Engineer: The binder covers a surface of loops and helices, where exposed aromatic rings sit beside charged side chains. The target is cob(I)yrinic acid a,c-diamide adenosyltransferase from Eubacteriales.

Its sequence is: MTSTLNADKIREQLGLVHLYTGDGKGKTTAAAGLAVRARGSGLSVLFVQFLKSGTSAELEPMRELGIEVVSGQPTGKFVFQMDEKEKEEARVFNEARFREAVIRSREEVDLLVFDEILGAIATGILGEGALLDFLKTKPKHLEVVLTGRDPSDELFLASDYVSEVMMRKHPYETSKTPARPGIEY

The starting 70-residue minibinder is: SFAEKHFPEIKRYFLVAIDQAEAAGGDPGEIDRSRKEALAAKNAEELMAALNSAPPDVQTRVRDLFWDSY

In silico complex, binder last:
Amino acid sequence: MTSTLNADKIREQLGLVHLYTGDGKGKTTAAAGLAVRARGSGLSVLFVQFLKSGTSAELEPMRELGIEVVSGQPTGKFVFQMDEKEKEEARVFNEARFREAVIRSREEVDLLVFDEILGAIATGILGEGALLDFLKTKPKHLEVVLTGRDPSDELFLASDYVSEVMMRKHPYETSKTPARPGIEY
Amino acid sequence: SFAEKHFPEIKRYFLVAIDQAEAAGGDPGEIDRSRKEALAAKNAEELMAALNSAPPDVQTRVRDLFWDSY
Repeated sequence: MTSTLNADKIREQLGLVHLYTGDGKGKTTAAAGLAVRARGSGLSVLFVQFLKSGTSAELEPMRELGIEVVSGQPTGKFVFQMDEKEKEEARVFNEARFREAVIRSREEVDLLVFDEILGAIATGILGEGALLDFLKTKPKHLEVVLTGRDPSDELFLASDYVSEVMMRKHPYETSKTPARPGIEY
Repeated sequence: SFAEKHFPEIKRYFLVAIDQAEAAGGDPGEIDRSRKEALAAKNAEELMAALNSAPPDVQTRVRDLFWDSY
């Protein structure tokens, strides 16, 4: 009762677009942290990943908190490893993921996260025009988070928050520290 | 190309993923072959060929590390 009423008041204040960008570690972690905060406030969260395998350790705890997580790809290849048939299959798969998320965002979603969507655009498996059109036509009170590298000027202008995570130092370069369970994945 | 632009970074993540597969008990023959190919790669084409022949779990890990900016 009380948390439902509080969530209704919070929802009327939502509607901004966040862009977490840069070449440093932390973009997805920030988006996941905001998703947890939103969920803790009684908001409905849809967390959608592009390009990623869906095996990182934070995803299942997020689901246990009631966050809807959509992730995984049918192949482990980079787009640059694909032939034209494989690229077309990847486009079909990722465009369907995007379209389904757009449809779901009109069905009682308060926060929509598109993790690594900029990478999907940069590699050619998702059209930027579809994202820009969505940002213009989205529900007024839908909060959106976008993550990835090298946003276009158009995406920058469409965003209300733009935060850049810069890689200033990296442990592999300084001490050959490998990726570690629970921390990098 | 994307691979040419990011060659040093993708090569770094490939070597990290190979190290992870080795630590997880991956097949020694596949690990040795993949490491040799990755180290020998001097351009995007050679790196792409090495990555295409790597075990699927290594390939997936390289992609995940790149997009997470390891």

Analyst: All structures and outcomes here are computed predictions, with no laboratory measurement behind them.

Engineer: Is the binder mutation R12Q an upgrade or a downgrade?

Analyst: Neither; a predicted sideways move. In helix 1, glutamine gives up the salt bridge to target E173 but still rests against Y172, suggesting the charge is dispensable.

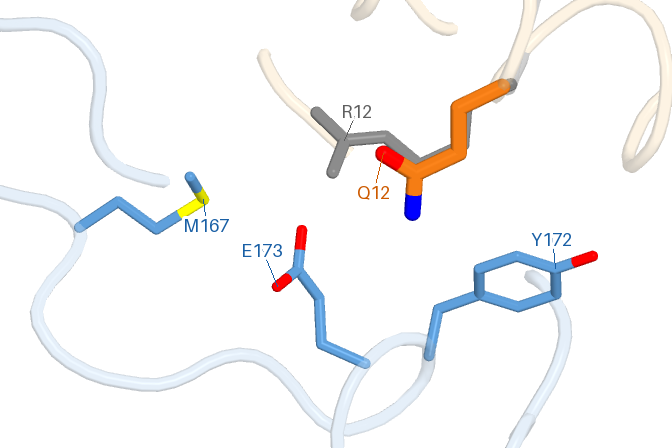
R12Q near target M167, Y172 and E173, with the old side chain gray, the new one orange and target residues blue. Only one of the repeated predictions is pictured each time, with dashes for its possible hydrogen bonds; only those that persist from model to model count as bonds in the text.

Engineer: Does V62S reduce the hold on the target?

Analyst: No, the predicted hold becomes firmer, making this the baseline. In helix 4, valine leans on target F78, which serine only grazes. Binder L51 and T60 gain contacts with target F80 and G76, respectively, so the smaller residue may let its neighbors settle.

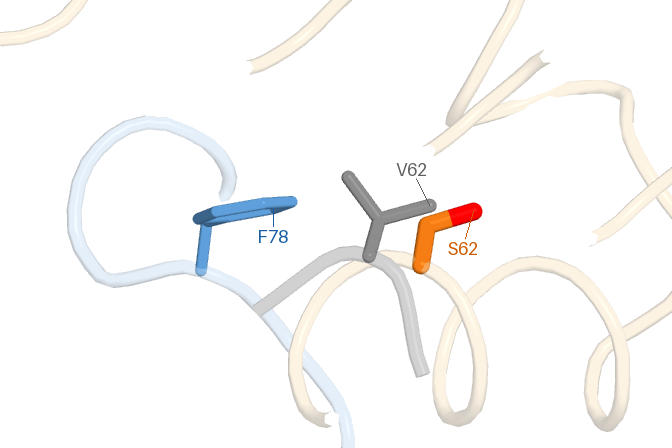
V62S beside target F78.

Engineer: Judge E9D+R12S: does binding drop?

Analyst: Yes, predicted binding drops. The shorter side chains lose their salt bridges to target R149 and E173, and serine hardly reaches Y172. Neither mutation can be blamed alone.

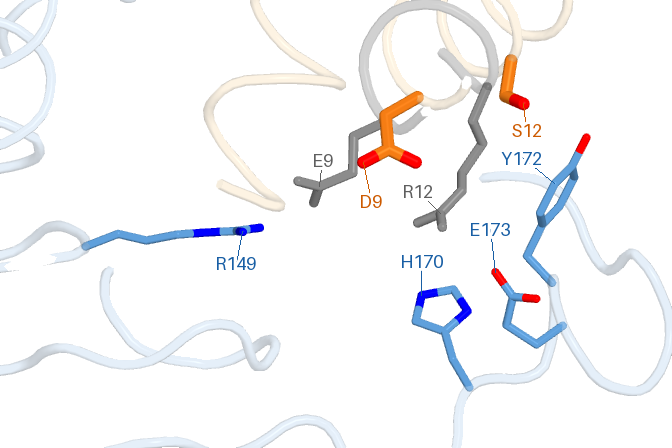
E9D+R12S near target R149, H170, Y172 and E173.

Engineer: Would F2N tighten or loosen the grip?

Analyst: Loosen it, in the model. The helix 1 ring lies against target T123, while the small, polar asparagine scarcely meets it, probably leaving less nonpolar surface buried.

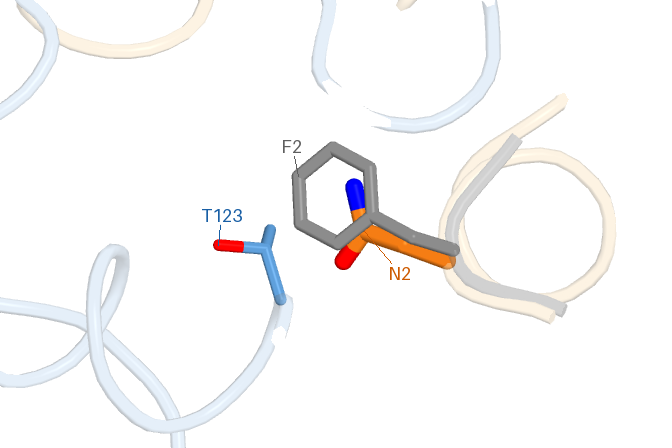
F2N beside target T123.

Engineer: Identify the impact of E9Q.

Analyst: Predicted binding strength is about the same. A hydrogen bond replaces the salt bridge to target R149, and glutamine also touches M167. Reach may matter more here than charge.

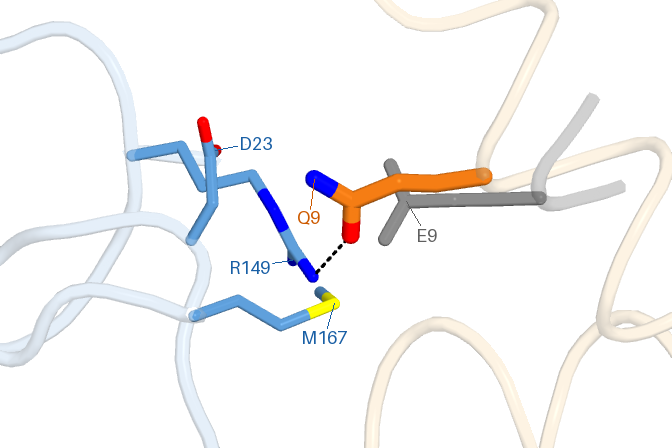
E9Q near target D23, R149 and M167.

Engineer: Is R12Y+Q59E likely to make the binder stickier?

Analyst: No, it is predicted to be less sticky. Tyrosine loses the salt bridge to target E173, though it meets H170 and Y172 and bonds to the T177 backbone. In helix 4, glutamate keeps the hydrogen bond to target Q81. These contacts don't clearly explain the decline.

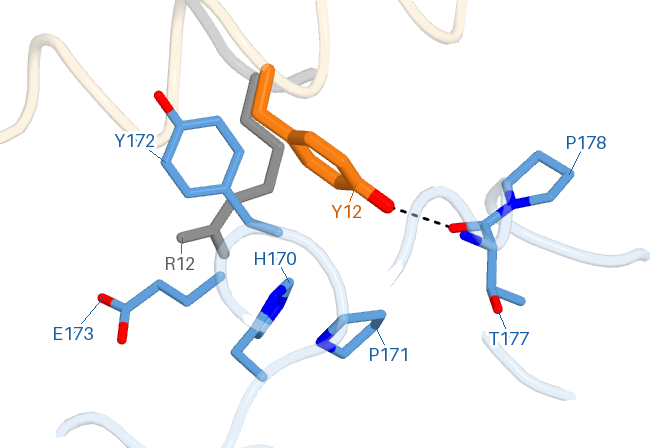
R12Y near target H170, Y172, E173 and T177.

Engineer: Is V16F+S69N an upgrade or a downgrade?

Analyst: A predicted upgrade, and both enter the baseline. In helix 1, phenylalanine extends valine's contact with target Y172 to P178 and A179. In helix 4, where serine only brushes target K25, asparagine hydrogen-bonds to it and to the E184 backbone. Either mutation could be responsible.

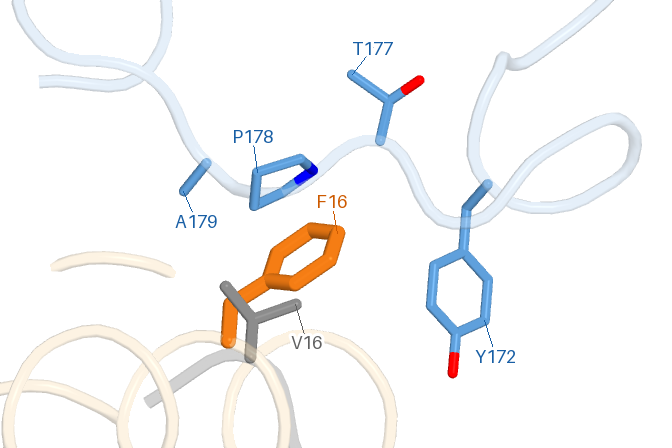
V16F near target Y172, T177, P178 and A179.

Engineer: Does N69V reduce the hold?

Analyst: Yes, the computed hold is reduced. Valine's side chain cannot hydrogen-bond to target K25 or the E184 backbone, which suggests that asparagine's amide suits this polar spot.

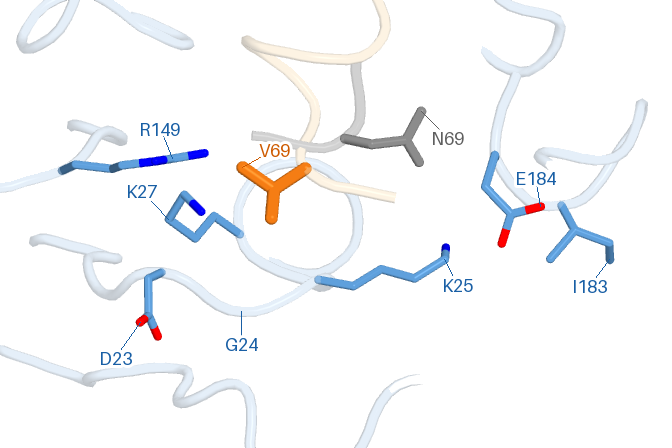
N69V near target K25, K27, R149 and E184.

Engineer: Judge L51M in the binder: does binding drop?

Analyst: No, it is expected to hold steady. Methionine in helix 3 loses leucine's contact with target Q81 but still covers F78 and F80. Either hydrophobic side chain seems adequate for those rings.

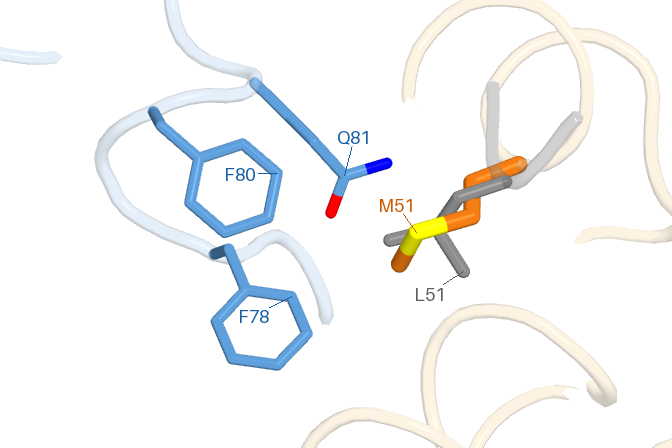
L51M near target F78, F80 and Q81.

Engineer: Would F16V+R63P tighten or loosen the grip?

Analyst: Loosen it greatly, by prediction, and the binder shifts on the target. Valine gives up target P178 and A179. Proline keeps contact with target K77 and F78 but loses arginine's hydrogen bonds to S53 and the T75 backbone. It may also distort helix 4, although this mutant doesn't isolate its effect.

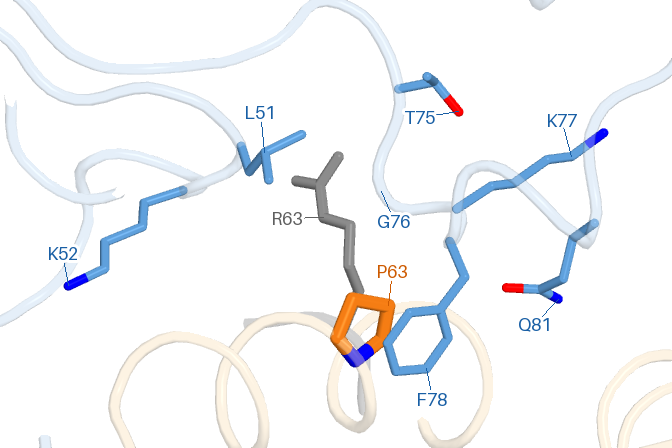
R63P near target T75, G76, K77 and F78.

Engineer: Identify the impact of F66V.

Analyst: Predicted binding strength decreases. Both residues touch target F78 from helix 4, but valine probably fills the space less well than a ring. Binder R63 also loses its hydrogen bond to target S53.

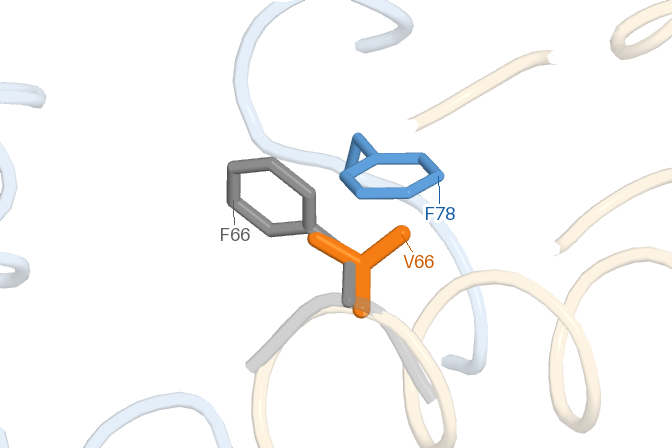
F66V beside target F78.

Engineer: Is D64H+N69R likely to make the binder stickier?

Analyst: No, less sticky in the model. Histidine touches target S53 without aspartate's hydrogen bond. Arginine forfeits asparagine's bonds to target K25 and E184 and brings a positive charge close to R149. Lost bonds and repulsion may both contribute.

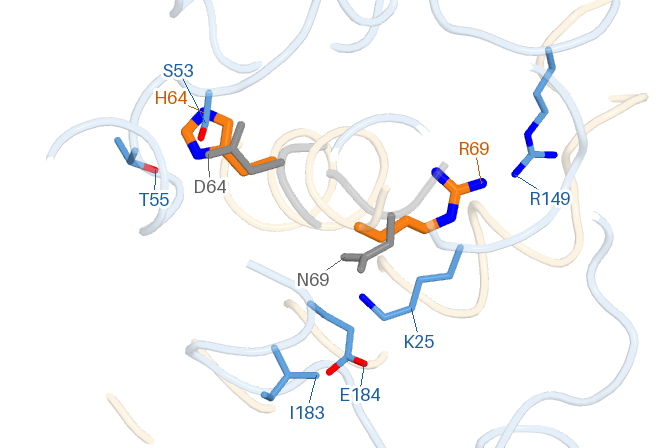
D64H+N69R near target K25, S53, R149 and E184.

Engineer: Is M48T an upgrade or a downgrade?

Analyst: A computed upgrade, and it joins the baseline. Methionine and threonine both sit against target F80 from helix 3, so the contacts leave the gain unexplained.

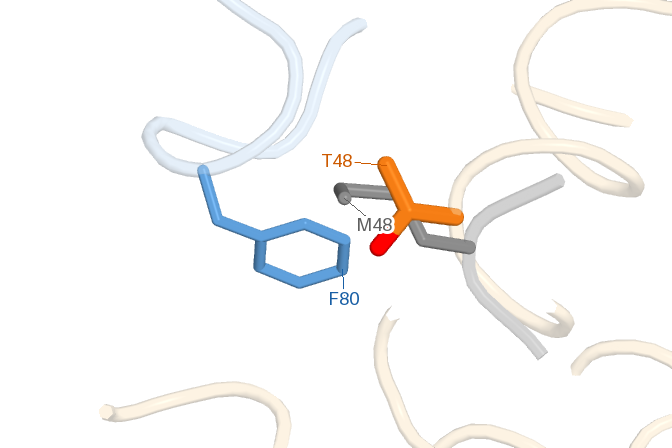
M48T beside target F80.

Engineer: Does H6Y+Y70F reduce the hold?

Analyst: No, the predicted hold is essentially unaffected. In helix 1, histidine skims target R149, whereas tyrosine hydrogen-bonds to D150. At the binder's tail, phenylalanine loses contact with target E116, but its backbone still bonds to K27 and R149. The effects could be small or could cancel.

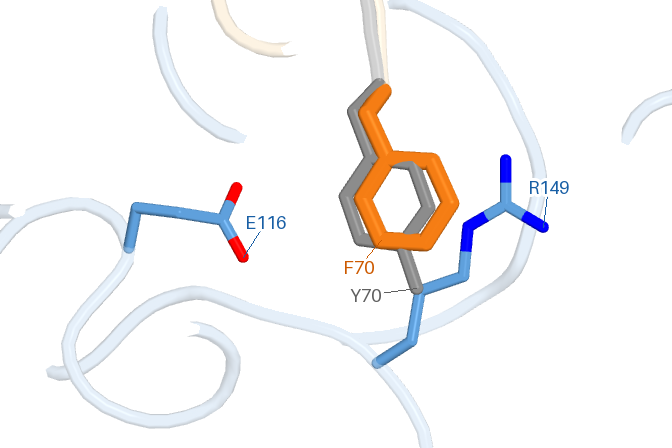
Y70F near target E116 and R149.

Engineer: Judge F16Q: does binding drop?

Analyst: No, modelled binding holds steady. Glutamine loses the ring's contacts with target Y172 and T177, keeps P178 and hydrogen-bonds to the A179 backbone. Polar bonding may make up for the lost packing.

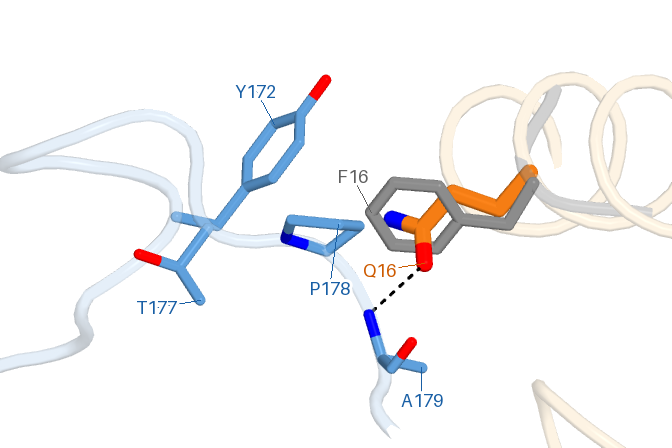
F16Q near target Y172, T177, P178 and A179.

Engineer: Would F16I+Q59N tighten or loosen the grip?

Analyst: Tighten it, the prediction says, and both join the baseline. Of the ring's contacts, isoleucine keeps only target Y172. Asparagine retains glutamine's hydrogen bond to target Q81 and adds one to the G76 backbone. That bond may help, but the credit belongs to the pair.

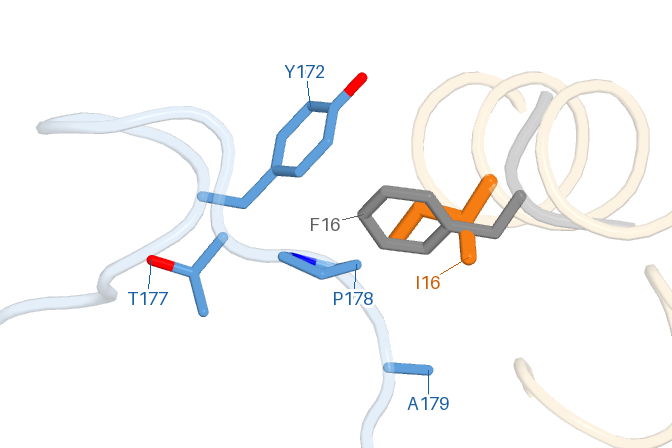
F16I near target Y172, T177, P178 and A179.

Engineer: Is Y70R likely to make the binder stickier?

Analyst: No, it is predicted to be about as sticky, so tyrosine stays. Arginine gains a salt bridge to target E116, but loses the backbone bond to R149 and sits near that residue's positive charge, plausibly an even trade.

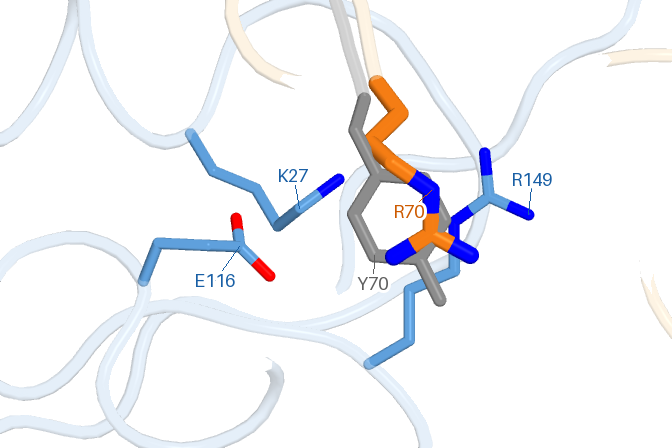
Y70R near target K27, E116 and R149.

Engineer: Which design ranks highest overall?

Analyst: The one carrying V16I+M48T+Q59N+V62S+S69N, which is predicted to bind far better than the start, with a confidently modelled interface.

Its sequence is: SFAEKHFPEIKRYFLIAIDQAEAAGGDPGEIDRSRKEALAAKNAEELTAALNSAPPDVNTRSRDLFWDNY

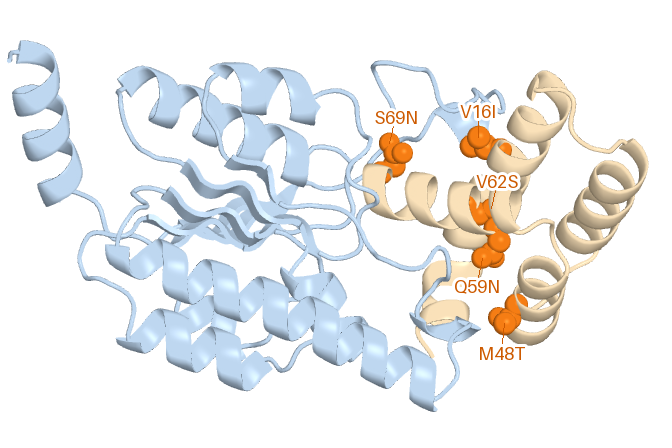
The final complex, with the target pale blue, the binder pale orange and side chains that differ from the start as orange spheres.

Engineer: What does this target want from a binder?

Analyst: The predictions favor hydrophobic cover for target F78, F80 and T123, supplied by binder F2, I10, L51, F66 and W67. Rings beat the smaller replacements at binder positions 2 and 66, while small, polar serine and threonine are preferred at 62 and 48.

Around that patch, they favor hydrogen bonds to the target's loops, with binder N59, R63 and N69 reaching the backbone of target G76, T75 and E184. Binder positions 9 and 12 suit long polar side chains, and either can give up its charge. Position 16 needs no ring, and position 70, which bonds through its backbone, accepts several large residues.

They argue against valine at binder position 69 and against shortening 9 and 12 together. Proline within helix 4 and arginine at 69, beside target R149, also look worth avoiding, though that evidence comes only from paired mutations.